User: The target is bacterial thioredoxin: MQDAPVCGQCGQEVLPPAPFSLTDASFERFIAKSELPVVVDFWAEWCGPCKMMAPQFAQAAKLLQGRAVLTKVETDANPQVSVRNRIRSIPTLALYRGGQEVKRQSGVMPAQELVRWIGV
The starting binder is a nanobody: QVQLVESGGGLVQAGGSLRLSCAASGRDFSSYAMGWFRQAPGKEREIVGAINSSGGSAYYADSVRGRVTISRDYAQNTVYLQMNSLKPEDTAVYYCAASRYRFFDDLVRPENYFYWGQGTQVTVSS

Computed backbone of the complex, before any changes:
Amino acid sequence: MQDAPVCGQCGQEVLPPAPFSLTDASFERFIAKSELPVVVDFWAEWCGPCKMMAPQFAQAAKLLQGRAVLTKVETDANPQVSVRNRIRSIPTLALYRGGQEVKRQSGVMPAQELVRWIGV
Amino acid sequence: QVQLVESGGGLVQAGGSLRLSCAASGRDFSSYAMGWFRQAPGKEREIVGAINSSGGSAYYADSVRGRVTISRDYAQNTVYLQMNSLKPEDTAVYYCAASRYRFFDDLVRPENYFYWGQGTQVTVSS
């Protein structure tokens, strides 16, 4: 996770939410330990629609700060996560609650629709 | 049409290393993802690992992860399987195979490979 900027006057963190990456090393532990719902954007650099999804996903992360954690997995760099989660198309958005996948959807979604799809 | 020929198998002591080669002939080697599979006596053929067509990423089965490396040489149309820290459980016939699929979930499945070599025996003694 990228560190949040700090207010120069008061020293308090200003925490704009942004999606952060999960990897073969971190995915299972993060999903299992999160107290909030986790949304994962499975993507790859060669995938044009994934690039269309990215700004919508970032906007949804801002809207859902404190209610869901929005993350991403680059599928070529993380083949173990990709195989274990049976990723056969991208972008794929998957929602996890309590360590379990509860639903997934392939394709691009506007941020407003994504927030409703997550349902928090 | 692609033809595949494995080489480099043989007898090796536990803890040793071995490098298998898979020479491809035919057109468009660079367009195929490549897989290494193995079949031990009495067992079904299983994935060892796969490398995508660009060579930028590879999957390794959990049983061999950390002990094997797949690489490819586009100039020689060859795929390699470097195996280290070999165990008697690695004894099997090793097969190389080619697929047009792109995603690793597909590439771990033997039924998604269209061209196969005849296999090379690896025997690991204790």
């Amino acid at each position: 996770m990228q560190d949040a900027p700090v207010c120069g006057q008061c020293g308090q963190e200003v925490l704009p939410p942004a999606p952060f990456s999960l990897t073969d090393a971190s995915f299972e532990r993060f999903i299992a330990k999160s107290e909030l719902p986790v949304v994962v954007d499975f993507w790859a650099e060669w995938c044009g629609p994934c690039k269309m999804m990215a700004p919508q996903f970032a906007q949804a992360a801002k809207l859902l700060q404190g209610r869901a954690v929005l993350t991403k997995v680059e599928t070529d760099a993380n083949p173990q996560v990709s195989v274990r989660n049976r990723i056969r198309s991208i972008p794929t958005l998957a929602l996890y609650r309590g360590g379990q996948e509860v639903k997934r959807q392939s394709g691009v979604m506007p941020a407003q629709e994504l927030v409703r799809w997550i349902g928090v | 049409q692609v033809q595949l020929v494995e080489s480099g198998g043989g007898l090796v002591q536990a803890g040793g290393s071995l490098r298998l080669s898979c020479a491809a002939s035919g057109r468009d080697f660079s367009s195929y993802a490549m897989g290494w599979f193995r079949q031990a006596p009495g067992k079904e053929r299983e994935i060892v690992g796969a490398i995508n067509s660009s060579g930028g990423s590879a999957y390794y089965a959990d049983s061999v992860r950390g002990r094997v490396t797949i690489s490819r040489d586009y100039a020689q149309n060859t795929v390699y399987l470097q195996m280290n820290s070999l165990k008697p459980e690695d004894t099997a016939v090793y097969y190389c195979a080619a697929s047009r699929y792109r995603f690793f979930d597909d590439l771990v499945r033997p039924e998604n490979y269209f061209y196969w070599g005849q296999g090379t025996q690896v025997t690991v003694s204790s």
Where does it sit?

Expert: On a helical stretch of the target from T75 to V83, the loop from R86 to I90, and W46. The binder mainly uses CDR2 and CDR3, numbered sequentially along its chain. All structures and binding changes here are computed predictions, not measurements. Each candidate is compared with the reference, the best design so far.

User: Binder Y59 in CDR2 lies against target P79, Q80 and V83, and V108 in CDR3 against V83. What do Y59Q and V108T do?

Expert: The candidate is predicted to bind far more weakly, with no reliable pose. Both substitutions put polar groups against a largely nonpolar patch, which may be the cost.

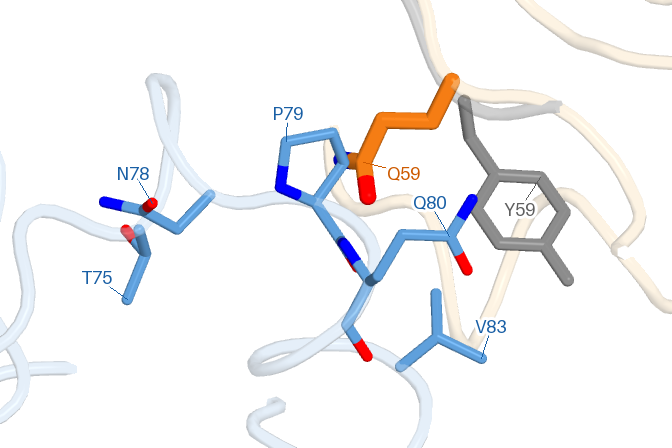
Y59Q overlaid on the reference pose near target P79, Q80 and V83, with the old side chain gray, the new orange and the target blue. Here and below, any dashes link polar atoms that lie close in one sampled model; only those that persist from model to model count as bonds in the text.

User: Binder F103 in CDR3 contacts target W46, R88, S89 and I90. What about F103Y?

Expert: Predicted binding is much tighter, and this becomes the reference. Tyrosine touches the same residues, so the contacts don't explain the gain, though its hydroxyl adds hydrogen-bonding capacity.

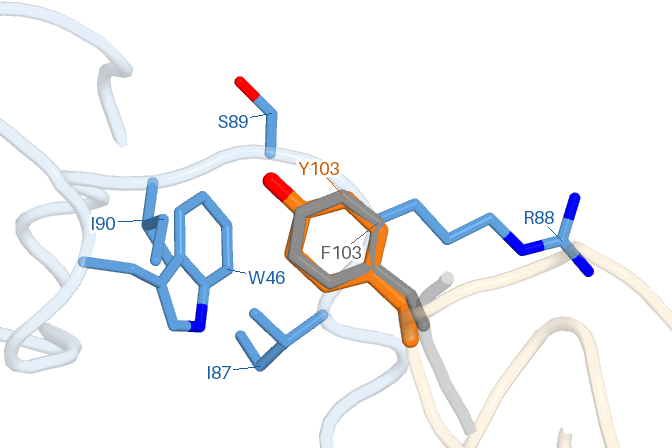
F103Y beside target W46, R88, S89 and I90.

User: Binder D105 rests on target R86 and R88, forming a salt bridge with R88. And D105E?

Expert: Predicted binding is essentially unchanged, so D105 stays. Glutamate touches both arginines without the bridge, suggesting that bridge matters little.

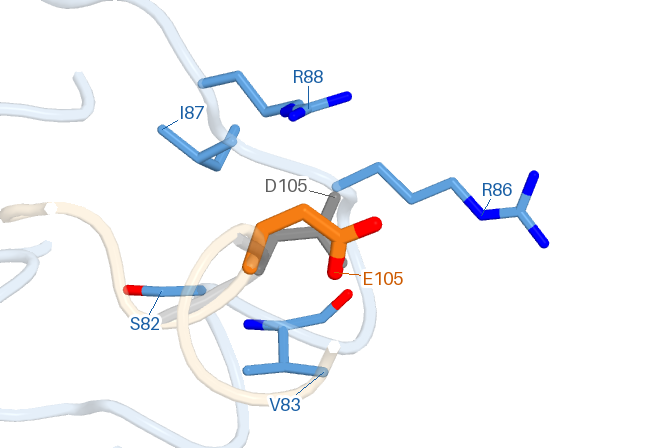
D105E beside target R86 and R88.

User: Binder D106 also pairs with target R88, while V108 meets V83. What about D106Y with V108W?

Expert: This pair is predicted to bind much more weakly, and no dependable pose emerges. Lost charge pairing or excess bulk could be responsible.

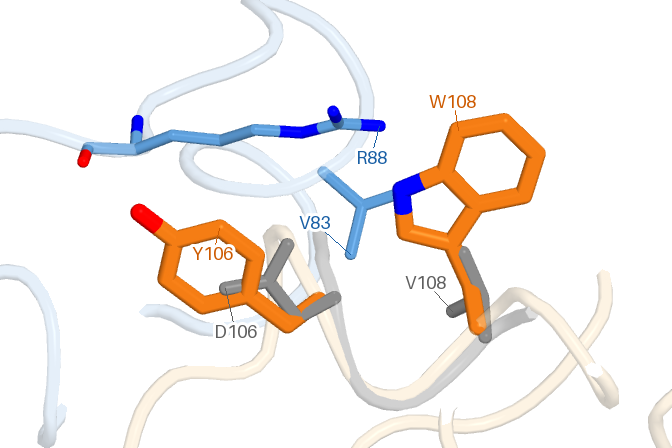
D106Y and V108W overlaid on the reference pose near target V83 and R88.

User: Binder N52 grazes target D76, S57 hydrogen-bonds to D76's backbone, and Y103 sits against W46 and the loop. What of N52H, S57I and Y103D?

Expert: Modelled binding is far weaker, and the placement is uncertain. Losing the ring at 103 is a plausible cause, but it isn't isolated.

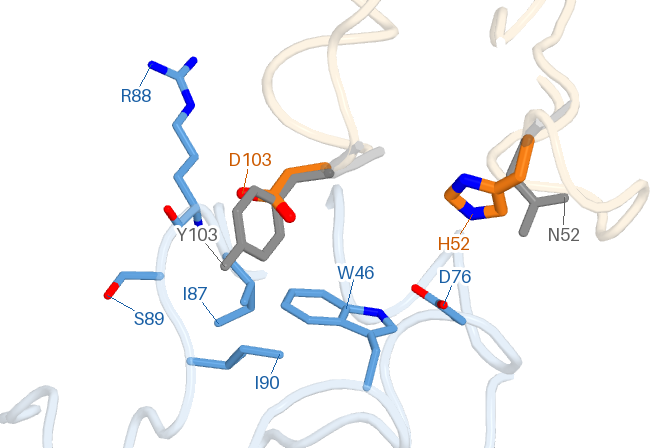
Y103D and N52H overlaid on the reference pose near target W46, D76 and R88.

User: Binder F104 touches target P79, and D105 still pairs with R88. How do F104W and D105E fare together?

Expert: They are predicted to bind more tightly, and both enter the reference. W104 keeps P79, reaches target S82 and hydrogen-bonds to the backbone of T75 and D76, while E105 bridges to R86. Since D105E alone is neutral, the larger indole with its NH donor probably drives the gain.

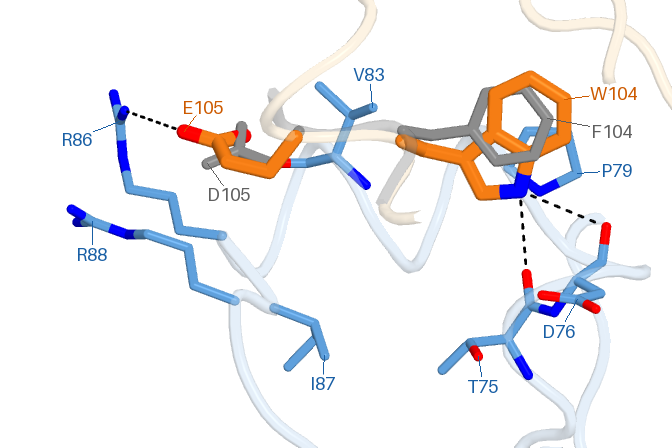
D105E and F104W among target T75, D76, P79, R86 and R88.

User: Binder Y59 covers target P79, Q80 and V83, E105 pairs with R86, and R109 sits near that same positive charge. What about Y59F, E105Q and R109Q?

Expert: The prediction hardly moves, so the reference stands. F59 keeps tyrosine's contacts, Q105 touches both arginines without a bridge, and Q109 has no lasting contact. Lost attraction and relieved repulsion may cancel.

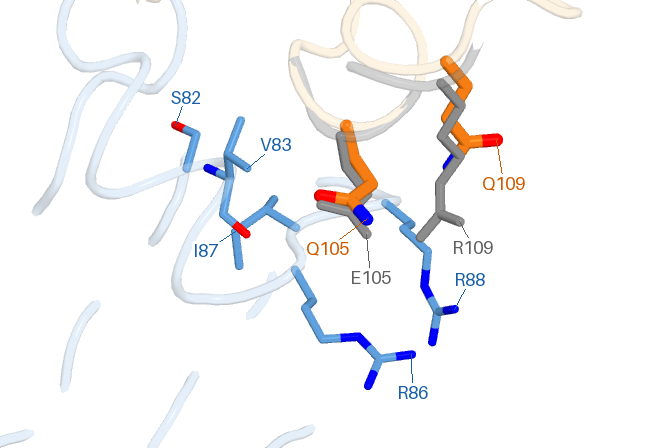
E105Q and R109Q near target R86 and R88.

User: Binder Y103 now also hydrogen-bonds to target I90's backbone, and Y59 lies on the helix. And Y59I with Y103E?

Expert: The candidate is expected to bind far more weakly and lacks a credible pose. Two aromatic surfaces disappear at once, and either could matter.

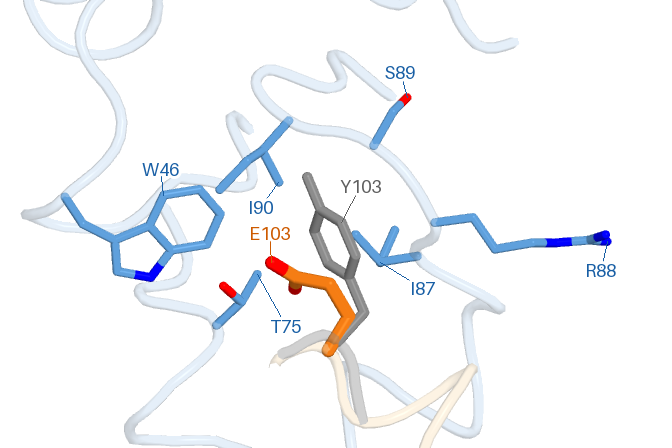
Y103E overlaid on the reference pose near target W46, R88 and I90.

User: What does Y59Q do alone, replacing the binder's ring over target P79, Q80 and V83?

Expert: By itself it makes predicted binding far weaker, leaving no trustworthy pose. Flexible, polar glutamine probably cannot replace a flat ring against proline and valine.

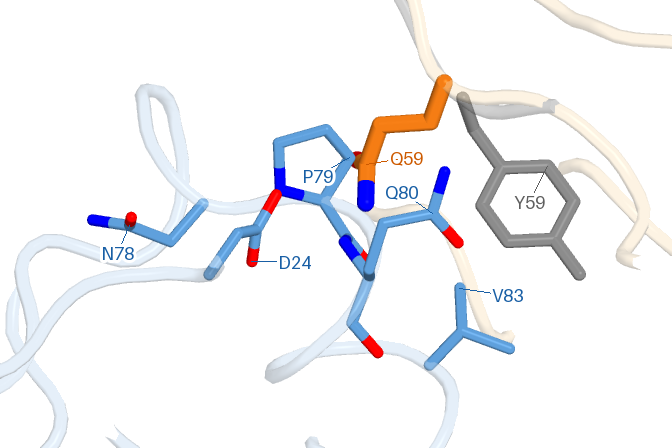
Y59Q overlaid on the reference pose near target P79, Q80 and V83.

User: Binder S57 bonds to target D76's backbone, while E105 and R109 lie by R86. What about S57A, E105Y and R109K?

Expert: Tighter binding is predicted, and all three join the reference. A57 nestles against target A77 and P79, Y105 spans V83, R86 and R88, and K109 sits near the like-charged R88. Added nonpolar contact may outweigh the lost polar bonds.

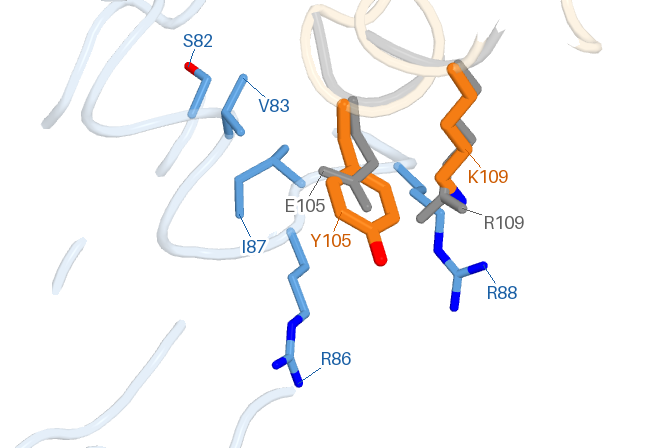
E105Y and R109K near target V83, R86 and R88.

User: Binder A58 brushes target P79, D106 now only skims R88, and W104 contacts T75, D76, P79 and S82. What of A58R, W104L and D106N?

Expert: Predicted binding weakens sharply, with no settled pose. Leucine lacks tryptophan's hydrogen-bond donor, though the other substitutions may contribute.

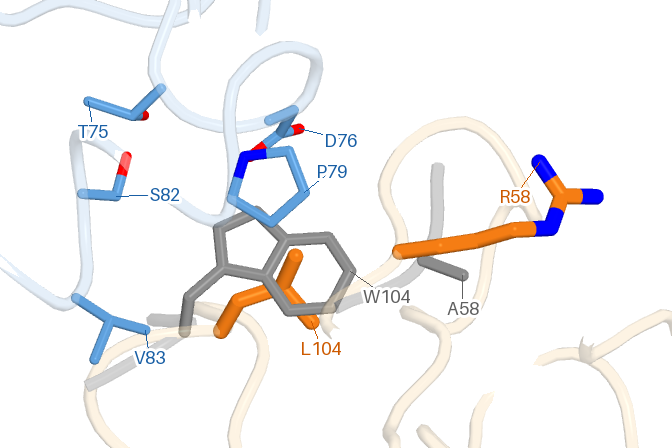
W104L and A58R overlaid on the reference pose near target T75, D76, P79 and S82.

User: Binder Y59 sits on the target helix and Y105 across V83, R86 and R88. And Y59F with Y105K?

Expert: This candidate is predicted to bind much more weakly, and its pose is unresolved. Y59F is tolerated in an earlier combination, so suspicion falls on lysine facing two arginines.

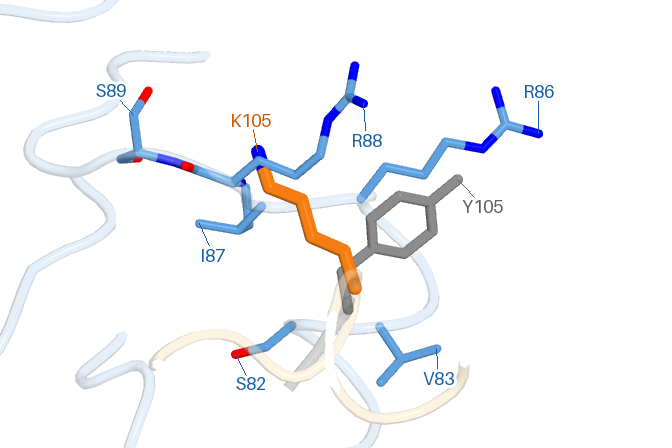
Y105K overlaid on the reference pose near target V83, R86 and R88.

User: Binder R102 leans on target W46, and V108 on V83. What about R102M and V108W?

Expert: Much weaker binding is predicted. Both new residues keep those partners, but binder Y103 loses its hydrogen bond to target I90. CDR3 may shift, or miss arginine's attraction to the indole ring.

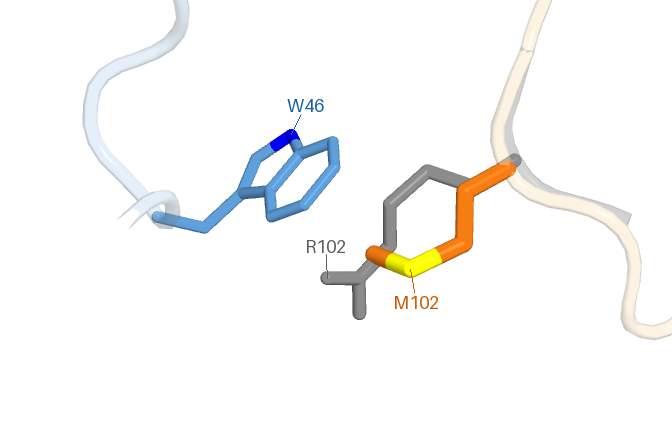
R102M beside target W46.

User: What does Y105Q do, where the binder's tyrosine meets target V83, R86 and R88?

Expert: It is predicted to bind more weakly. Q105 keeps the arginines but loses V83, and a new salt bridge from binder R102 to target D76 does not compensate. The ring's broader coverage appears useful.

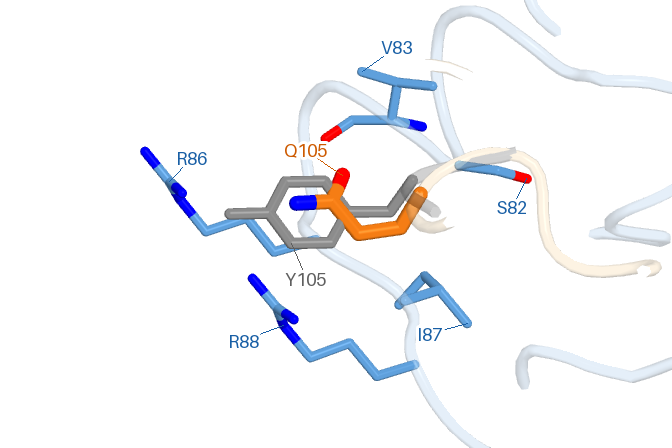
Y105Q near target V83, R86 and R88.

User: Binder N52 and A58 lightly touch target D76 and P79 respectively, and Y105 covers V83 and the arginines. What of N52P, A58L and Y105G?

Expert: Computed binding is far weaker, without a convincing pose. Glycine removes the side chain at 105, and proline may distort CDR2.

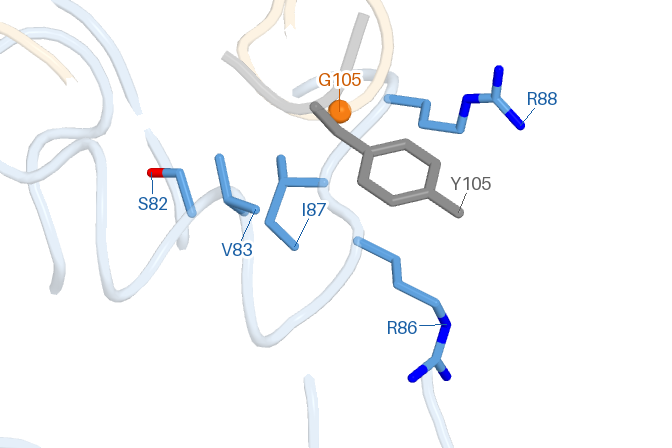
Y105G near target V83, R86 and R88.

User: Binder A58 and Y59 face target P79, and R102 meets W46. What about A58F, Y59R and R102K?

Expert: The trio is predicted to bind far more weakly, with no reliable placement. Losing the ring at 59 fits the Y59Q result, though the others may add to it.

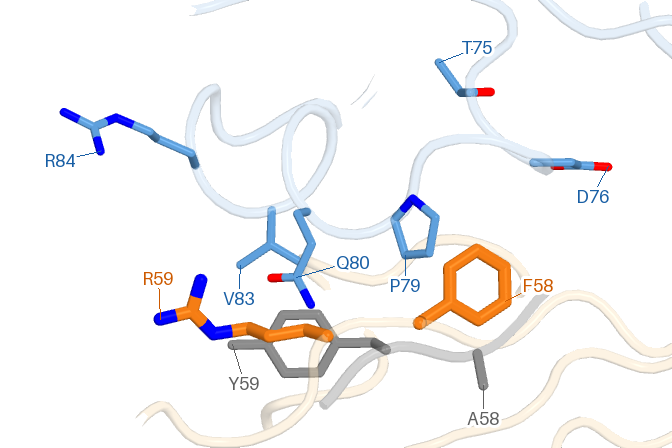
Y59R and A58F overlaid on the reference pose near target P79, Q80 and V83.

User: Which design is best overall?

Expert: The one carrying S57A, F103Y, F104W, D105Y and R109K. It has a confidently modelled interface and is predicted to bind far more tightly than the start.
Its sequence is: QVQLVESGGGLVQAGGSLRLSCAASGRDFSSYAMGWFRQAPGKEREIVGAINSSGGAAYYADSVRGRVTISRDYAQNTVYLQMNSLKPEDTAVYYCAASRYRYWYDLVKPENYFYWGQGTQVTVSS

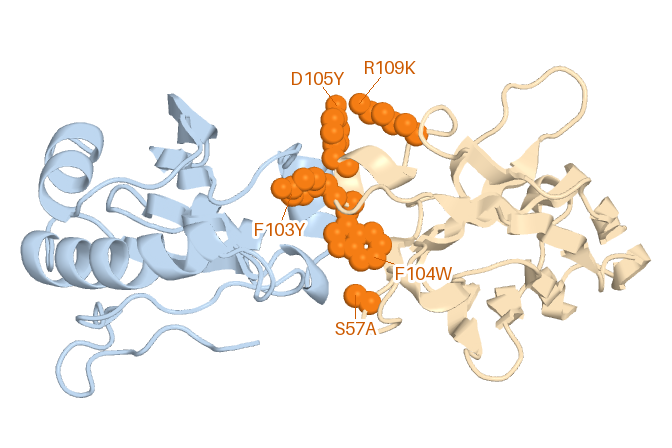
The final complex, with the target pale blue, the binder pale orange and the changed side chains as orange spheres.

User: What does this target want from a binder?

Expert: The predictions favor aromatic rings at four binder positions: 59 over target P79, Q80 and V83; tyrosine at 103 by W46 and I90; tryptophan at 104, reaching the T75 and D76 backbone; and tyrosine at 105 across V83, R86 and R88. Salt bridges from 105 seem dispensable. Framework Y60 and R65 add hydrogen bonds to target Q80.

The predictions argue against glutamine at 59 or in place of Y105. With less certainty, since the evidence comes from combined substitutions, they favor keeping A57 and R102 and avoiding acids at 103, lysine at 105, and bulk at 58 or 108.